# Substitutions in a minibinder against a Rieske domain-containing protein

The binder covered a patch of strands and loops on a Rieske domain-containing protein from Neopterygii, a surface presenting acidic side chains, histidines and aromatic rings. Every structure and effect reported here was computed by modelling the interface, and none was measured.

Target sequence: HFAPERASWRLIGPVTGLSTQRCRLVYSSLGHSADVCLFYVKDEFFAMDARCAHSGGPLCEGDIEEADGVLQVFCPWHDYDFDLRTGRSGTSLQQKVHEVKLEDGSVYVKHASRLSLRPFPVDPKS

Starting binder, 87 residues: GMTVKEAIERIEEALKDFREEVSREELSLEERKEVLAKNMREYDKIVDELKEVFREYGASEEEIKEFKKGQREFLEKLDALIKKYIQ

Here is the predicted structure of the unmutated complex.
């Protein structure tokens, strides 16, 4: 009767609003380690974990560049780069990417947690 | 404090040491991964040191661009070595 949680499509918001910024932080109900960067580049949305796989740097603050047809985000802490589509890096690092779909003018991200454009309340109970 | 040129020279030296160490035939895959991890920590330390200098004393646009070019050249060469010896 225990089953592993499955990712499901999480509504983020309307395409028209979300396509106004190249990168936007999307908060996870599981906490900051599961937060998501939603990128909008060359008329396409991409989603990946917001904290860099190397040391946890903020990918939403990173430069986005294209080289040899590959869109990459560079972590501002050490300039490690990740392919926006696959999360692959040239350094054996792998950033977790999440599926994105557009449906009826809205953007959805496939994720195992609730996602929100606003931070979730912090519960300090220990 | 450390200059951009000195930081780039240190990064290049770290890459040379990595190439020599990771290419040893007797290493297991796990040992090669540890050599990579050590090399990445050395690179991170050099980057952190230079960025602290930039934070304390400021950096020109030219210095920032020069160091970023050195970082990218290092990472490209590192990728090639990883593909050769670790993949």
């Amino acid at each position: 009767h225990f089953a592993p949680e499955r990712a499901s499509w999480r509504l983020i918001g309307p395409v028209t609003g979300l396509s106004t910024q190249r990168c936007r932080l999307v908060y996870s109900s599981l906490g900051h380690s599961a937060d998501v960067c939603l990128f909008y580049v060359k008329d396409e949305f991409f989603a990946m974990d917001a904290r860099c796989a190397h040391s946890g740097g903020p990918l939403c603050e990173g430069d986005i560049e294209e080289a040899d047809g590959v869109l990459q985000v560079f972590c501002p802490w050490h300039d490690y780069d990740f392919d926006l589509r696959t999360g692959r890096s040239g350094t054996s690092l792998q950033q977790k990417v999440h599926e994105v779909k557009l449906e009826d003018g809205s953007v959805y991200v496939k994720h195992a947690s609730r996602l929100s454009l606003r931070p979730f309340p912090v519960d300090p109970k220990s | 404090g450390m200059t951009v040129k000195e930081a780039i020279e240190r990064i290049e030296e770290a890459l040379k040491d990595f190439r020599e160490e990771v290419s040893r035939e007797e290493l297991s895959l796990e040992e090669r991964k540890e050599v990579l991890a050590k090399n990445m920590r050395e690179y991170d330390k050099i980057v952190d040191e230079l960025k602290e200098v930039f934070r304390e004393y400021g950096a020109s646009e030219e210095e920032i661009k020069e160091f970023k070019k050195g970082q990218r050249e290092f990472l490209e060469k590192l990728d090639a070595l990883i593909k050769k010896y670790i993949q």

Binder helix 2, from Met40 to Lys51, lay against the target's His54, Pro76, Trp77, His78, Tyr80 and Leu93. Helix 3 ran past the target's acidic Asp63, Glu65 and Asp79 towards Gly90 and Thr91. Each candidate was made from, and compared with, the best design so far, called the parent. All substitutions were in the binder.

## Glu61 to Leu, Asp79 to Gln

For this binder, Glu61 to Leu with Asp79 to Gln was predicted to help binding. On helix 3, Gln79 kept the aspartate's packing against target Gly90 and added a hydrogen bond to target Asp81, plausibly because an amide suits an acidic neighbour better than another acid does. Binder Arg72 also gained a salt bridge to target Asp63. Position 61 made no steady contact, and neither substitution was tested alone. Both were carried forward.

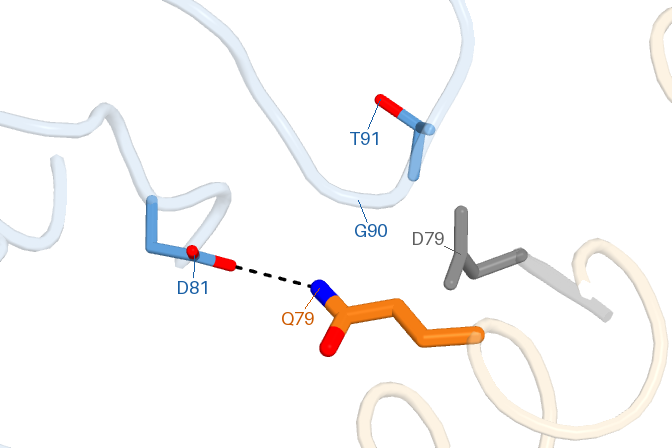
Asp79 to Gln beside target Asp81, Gly90 and Thr91, with the old side chain gray, the new one orange and target residues blue. Throughout, dashed lines are the polar contacts of just the one model drawn; the discussion ignores those that don't recur across predictions.

## Asp44 to Gln

With Asp44 to Gln, predicted binding went down sharply. The helix 2 aspartate had hydrogen-bonded to target His54 and Tyr80 and packed against His78. With the longer, neutral glutamine, the binder could not be placed reliably, suggesting that charge, length or both mattered here.

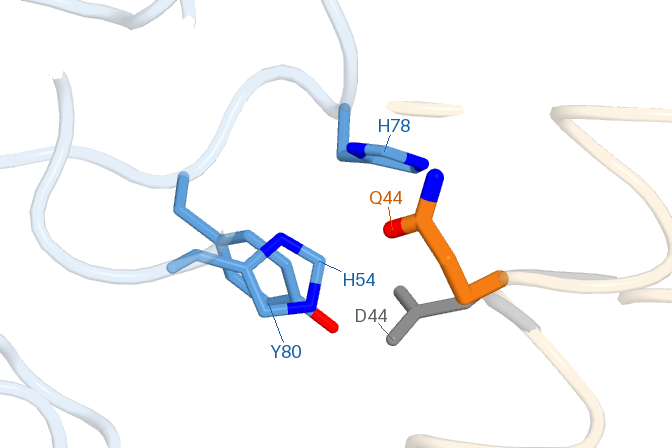
Asp44 to Gln, overlaid on the parent's pose, with target His54, His78 and Tyr80.

## Arg72 to Trp, Leu75 to Tyr

Arg72 to Trp with Leu75 to Tyr greatly weakened predicted binding. On helix 3, Arg72 had formed salt bridges with target Asp63, Glu65 and Asp79, while Leu75 packed against target Asp79 and Tyr80. No dependable complex emerged, perhaps because bulky, uncharged rings could not replace that charge pairing and fit.

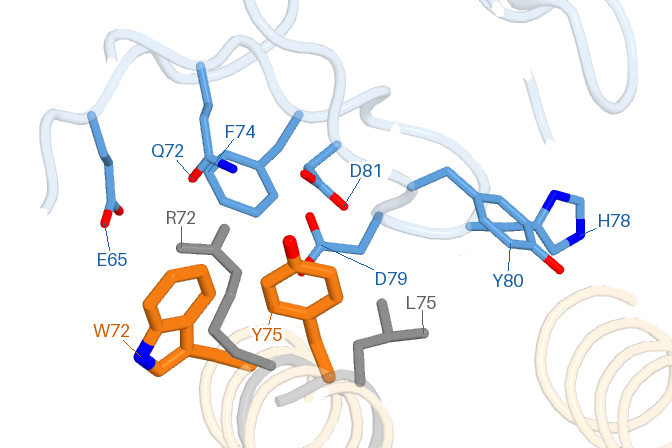
Arg72 to Trp and Leu75 to Tyr near target Glu65, Phe74, Asp79 and Tyr80.

## Met40 to Ile, Tyr43 to Gly, Val47 to Pro

Met40 to Ile, Tyr43 to Gly and Val47 to Pro probably brought a large loss in predicted affinity. Met40 had rested on target Tyr80, Thr91 and Leu93, Tyr43 on Tyr80, and Val47 on His78. The binder's position became uncertain. Glycine and proline both destabilise helices, so helix 2 itself may have suffered.

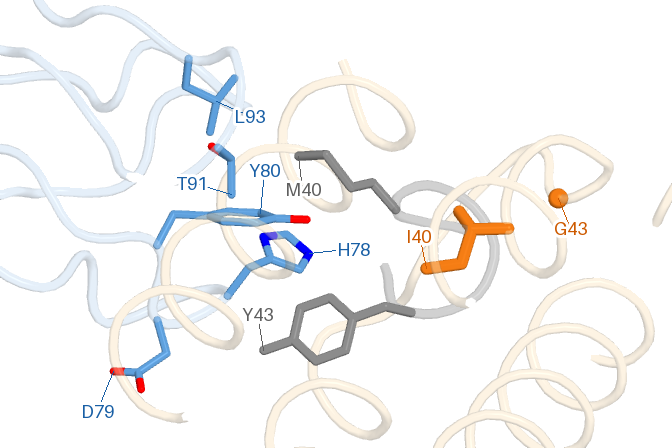
Met40 to Ile and Tyr43 to Gly, overlaid on the parent's pose, with target His78, Tyr80, Thr91 and Leu93.

## Met40 to Phe, Lys68 to His, Gln87 to His

The variant with Met40 to Phe, Lys68 to His and Gln87 to His fell far below the parent in predicted binding. It replaced a flexible packing residue, the lysine paired with target Asp63, and a terminal residue that only grazed the target. No trustworthy arrangement was found, and the responsible substitution could not be singled out.

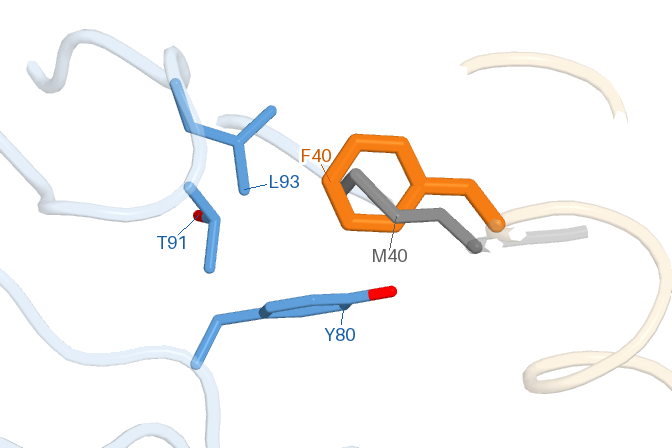
Met40 to Phe beside target Tyr80, Thr91 and Leu93.

## Lys51 to Gln, Lys68 to His, Arg72 to Trp

For this binder, Lys51 to Gln, Lys68 to His and Arg72 to Trp were predicted to hinder binding severely. Lys51 had hydrogen-bonded to the backbone of target Pro76, and the other residues had paired with the acidic patch. The docking became unreliable, consistent with a need for positive charge on this face.

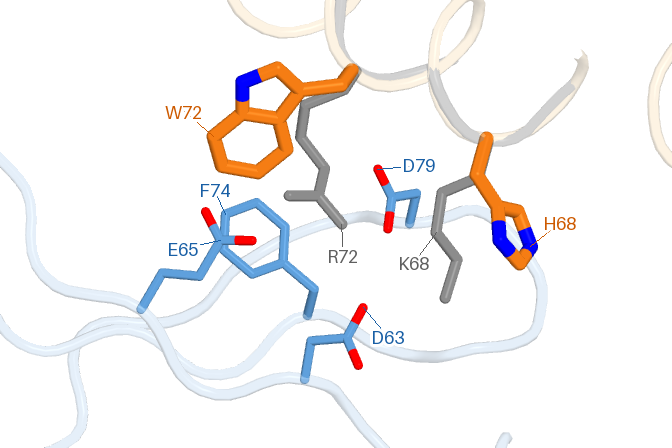
Arg72 to Trp and Lys68 to His, overlaid on the parent's pose, with target Asp63, Glu65, Phe74 and Asp79.

## Met40 to Leu, Arg72 to Tyr, Leu75 to Asn

After Met40 to Leu, Arg72 to Tyr and Leu75 to Asn, modelled binding dropped steeply. Tyrosine could not form the arginine's salt bridges, and asparagine offered target Tyr80 less nonpolar surface than leucine had. With no well-defined complex, the milder change at position 40 could not be judged separately.

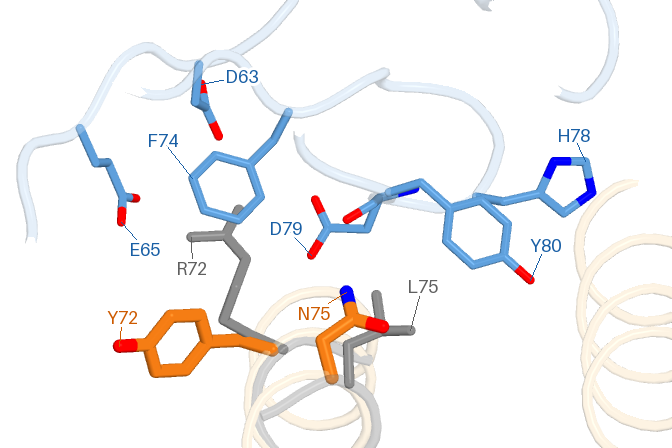
Arg72 to Tyr and Leu75 to Asn, overlaid on the parent's pose, with target Asp63, Glu65, Asp79 and Tyr80.

## Asp44 to Asn, Arg72 to Ala

Asp44 to Asn with Arg72 to Ala markedly weakened computed binding. The pair removed the charge facing target His54 and Tyr80 and the long side chain that had reached the acidic patch and target Phe74. Either loss might explain why the binder had no credible placement.

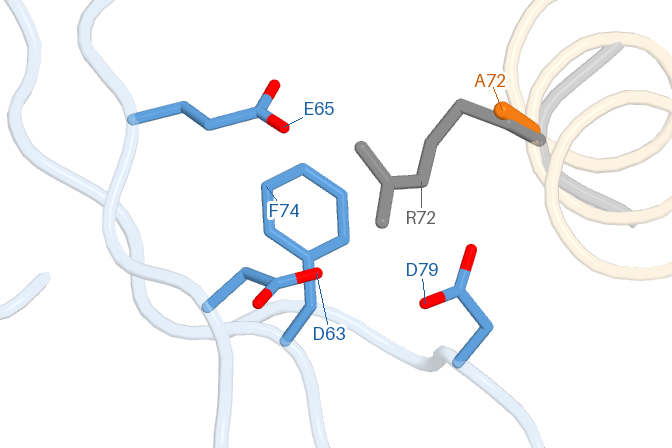
Arg72 to Ala, overlaid on the parent's pose, with target Asp63, Glu65, Phe74 and Asp79.

## Phe54 to Trp, Ile64 to Lys, Ile82 to Val

Phe54 to Trp, Ile64 to Lys and Ile82 to Val probably gave a gain in predicted affinity. Binder positions 54 and 64 made no steady target contact. Ile82 had packed on target Thr91, whereas the smaller valine only brushed Gly90. Binder Lys51 traded packing on target Trp77 for a hydrogen bond to its backbone. These shifts did not clearly explain the gain. All three substitutions entered the parent.

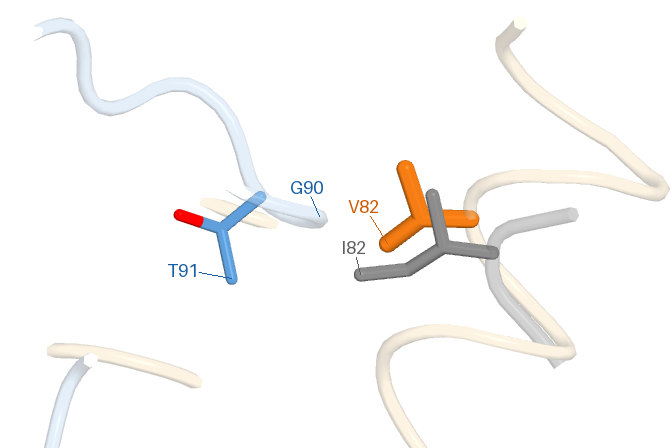
Ile82 to Val near target Gly90 and Thr91.

## Gln71 to His, Gln79 to Tyr

The variant with Gln71 to His and Gln79 to Tyr substantially underperformed the parent in predicted binding. His71 still packed on target Asp79, and Tyr79 kept the hydrogen bond to target Asp81 while adding packing on Thr91. However, binder Arg72 lost its salt bridges to target Asp63 and Glu65. New ones from binder Lys51 and Lys68 apparently did not compensate.

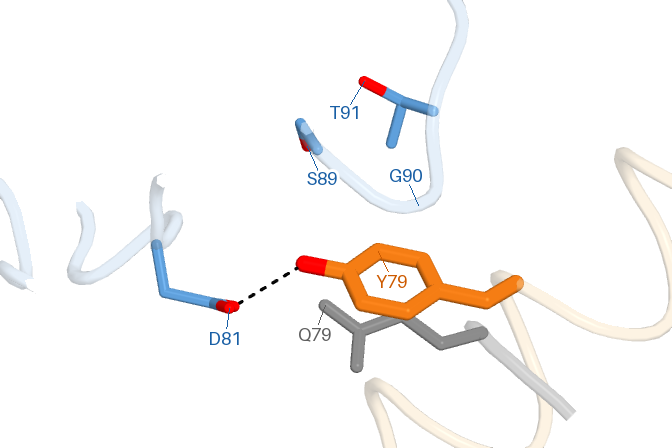
Gln79 to Tyr beside target Asp81, Ser89, Gly90 and Thr91.

## Asp48 to Met, Lys51 to Gln, Lys68 to Glu

For this binder, Asp48 to Met, Lys51 to Gln and Lys68 to Glu were expected to hinder binding badly. Asp48 had hydrogen-bonded to target His78, and Lys51 to the backbone of target Pro76 and Trp77. Glutamate at position 68 would probably repel target Asp63, the lysine's former partner. The modelled complex was too uncertain to interpret.

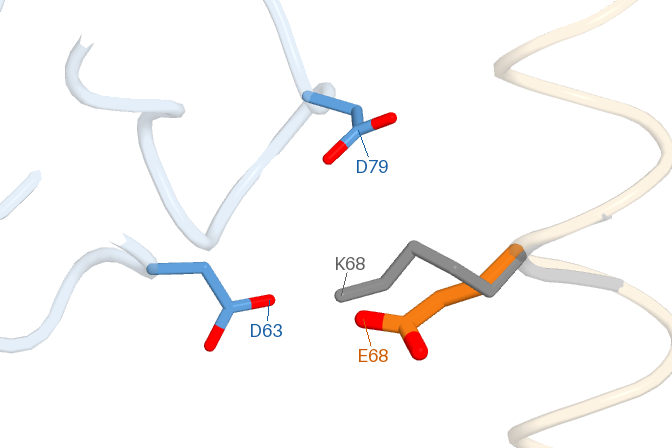
Lys68 to Glu, overlaid on the parent's pose, with target Asp63 and Asp79.

## Val47 to Thr, Leu75 to Lys

With Val47 to Thr and Leu75 to Lys, predicted binding fell a long way. Thr47 still packed on target His78. Lys75 formed salt bridges with target Asp79 and Asp81 but gave up leucine's packing on Tyr80. Binder Gln79 lost its bond to target Asp81, and binder Met40 left Thr91 and Leu93. The added charge seemed a poor exchange for these contacts.

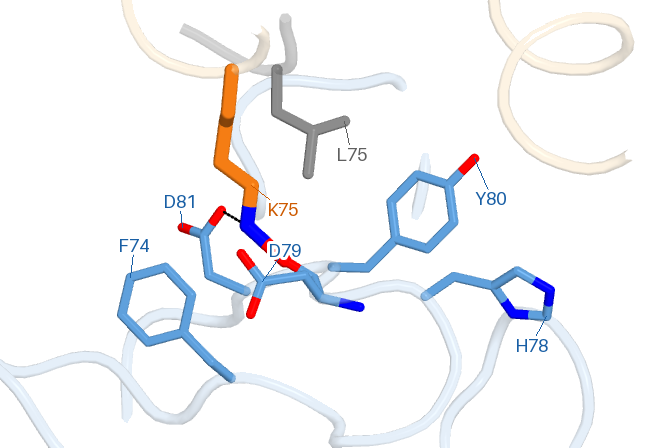
Leu75 to Lys among target Phe74, His78, Asp79, Tyr80 and Asp81.

## Leu36 to Met, Asp48 to Asn

Leu36 to Met with Asp48 to Asn strongly weakened predicted binding. On helix 2, Met36 skimmed target Ser92 as leucine had, and Asn48 retained the hydrogen bond to target His78. The contacts did not explain the loss, although a neutral amide may be a weaker partner for histidine than a carboxylate.

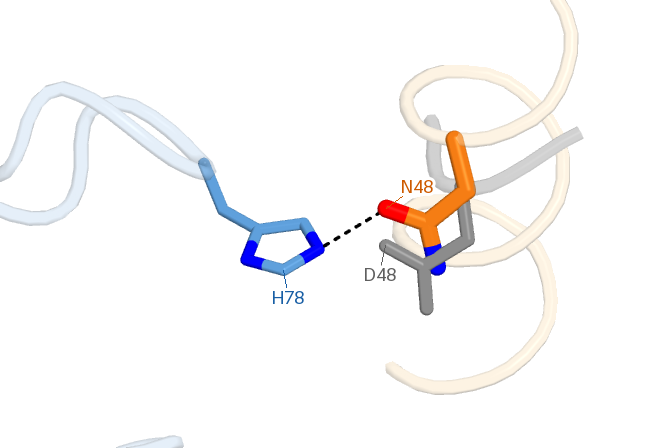
Asp48 to Asn beside target His78.

## Met40 to Phe, Leu75 to Glu

Met40 to Phe with Leu75 to Glu probably made no real difference to predicted affinity. The binder adopted another pose, however. Both positions left target Tyr80: Phe40 packed on target Ser19 through Arg22 and Tyr40, and Glu75 hydrogen-bonded to the backbone of target Arg22. The result therefore did not show tolerance at the original site, and the parent was retained.

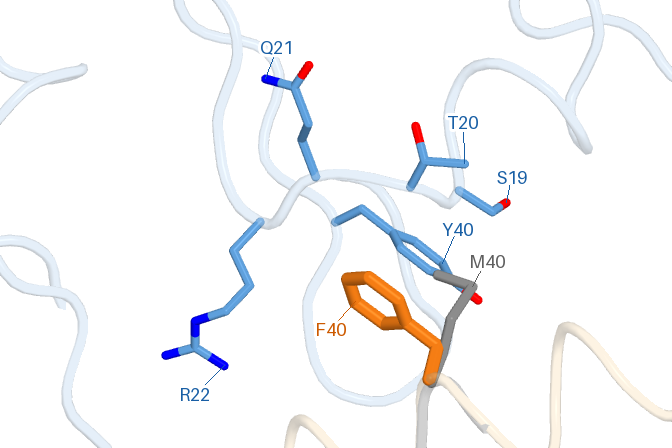
Met40 to Phe, with the parent overlaid on the candidate's pose, near target Ser19, Thr20, Gln21, Arg22 and Tyr40.

## Ile11 to Met

The Ile11 to Met variant outperformed the parent in predicted binding. Neither side chain at this helix 1 position steadily touched the target, so contacts offered no explanation. An indirect effect on packing between the binder's helices was possible. Met11 was carried forward.

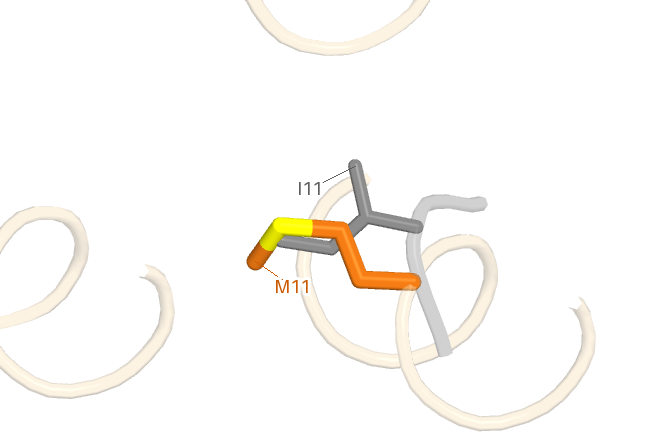
Ile11 to Met, with no target residue close enough to be drawn.

## Leu78 to Phe, Gln79 to Ser, Gln87 to Glu

For this binder, Leu78 to Phe, Gln79 to Ser and Gln87 to Glu were predicted to hinder binding considerably. Phe78 packed on target Thr91, which leucine had hardly reached, and Glu87 gained a salt bridge to target Arg88. The short Ser79 lost the hydrogen bond to target Asp81, which may have outweighed those additions.

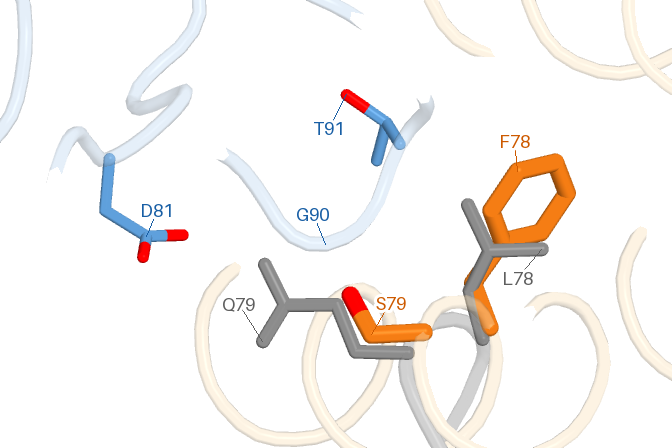
Gln79 to Ser and Leu78 to Phe near target Asp81, Gly90 and Thr91.

## Arg72 to Met, Leu75 to Ala

After Arg72 to Met and Leu75 to Ala, computed binding declined sharply. Methionine offered length without charge to the acidic patch, and alanine removed most of the side chain covering target Asp79 and Tyr80. As with every candidate lacking Arg72, no reliable complex was obtained.

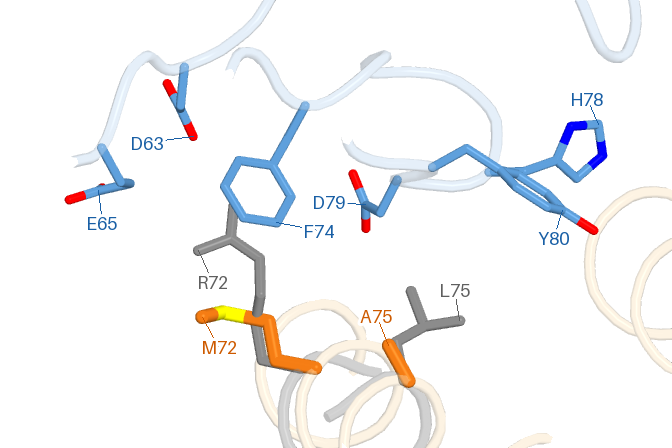
Arg72 to Met and Leu75 to Ala, overlaid on the parent's pose, with target Asp63, Glu65, Asp79 and Tyr80.

## Leu36 to Tyr, Gly70 to Ala

Leu36 to Tyr with Gly70 to Ala greatly weakened modelled binding. Where leucine had made only glancing contact, Tyr36 packed on target Thr91 and hydrogen-bonded to its backbone. Binder Met40 lost Thr91 and Leu93, suggesting that the ring displaced it. Position 70 had no steady target contact.

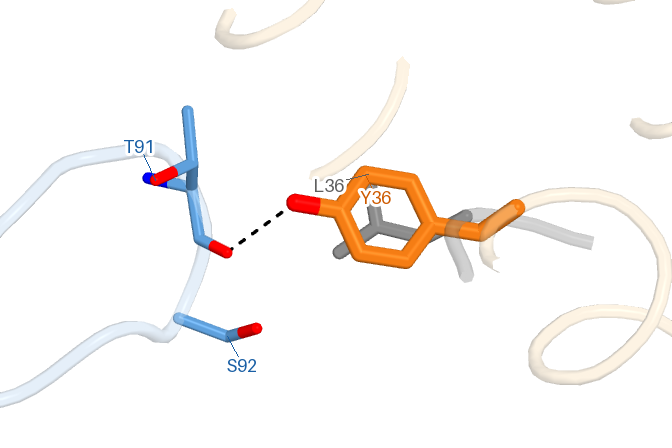
Leu36 to Tyr beside target Thr91 and Ser92.

## Asp44 to Glu

Asp44 to Glu probably caused a large loss in predicted affinity. Glutamate kept the charge and the hydrogen bond to target Tyr80 but lost the bond to target His54. Binder Met40 also left target Leu93, and binder Arg72 left Asp63. Together with the glutamine result, this suggested that the site required aspartate's short reach.

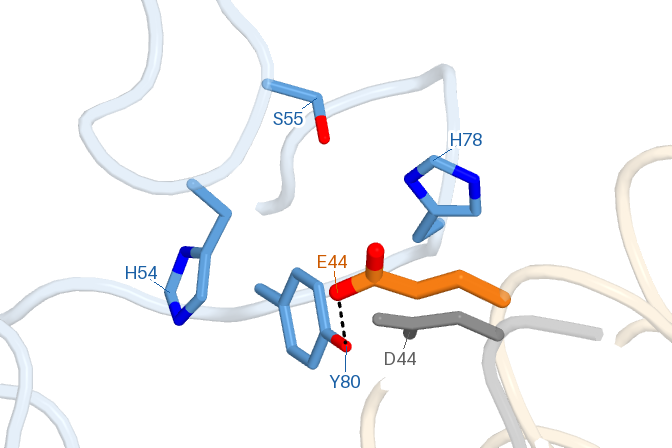
Asp44 to Glu with target His54, Ser55, His78 and Tyr80.

## The final design and what the target favored

The best design combined Ile11 to Met, Phe54 to Trp, Glu61 to Leu, Ile64 to Lys, Asp79 to Gln and Ile82 to Val. Its predicted binding far exceeded that of the starting binder, and its interface was modelled with confidence.

Final binder: GMTVKEAIERMEEALKDFREEVSREELSLEERKEVLAKNMREYDKIVDELKEVWREYGASLEEKKEFKKGQREFLEKLQALVKKYIQ

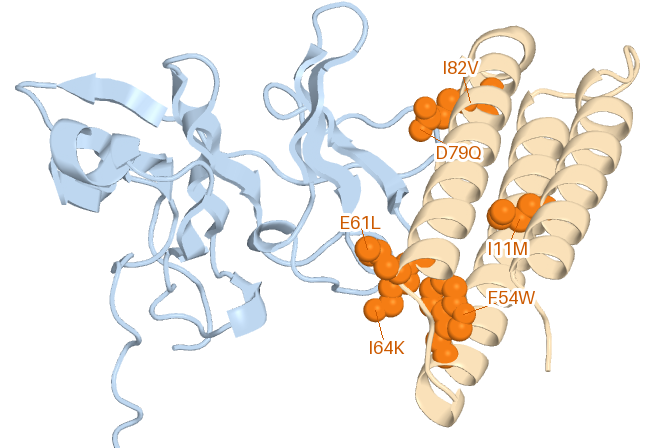
The final complex, with the target pale blue, the binder pale orange and side chains that differ from the start as orange spheres.

On helix 2, the predictions favored a short acid, Asp44, against target His54 and Tyr80, the requirement best supported by single substitutions. Around it, they favored nonpolar or aromatic packing from Met40, Tyr43 and Val47 over target His78, Tyr80 and Leu93, with Asp48 bonding to target His78 and Lys51 to the neighbouring backbone.

On helix 3, they favored long, positive side chains, Lys68 and Arg72, facing the acidic patch, a nonpolar Leu75 on target Tyr80, and a neutral Gln79 reaching target Asp81. These preferences were inferred from combined substitutions and were less certain individually.

The predictions argued against lengthening binder residue 44, removing positive charge opposite the target's acids, placing helix breakers in helix 2, and adding peripheral contacts at the expense of Met40's packing or Arg72's salt bridges.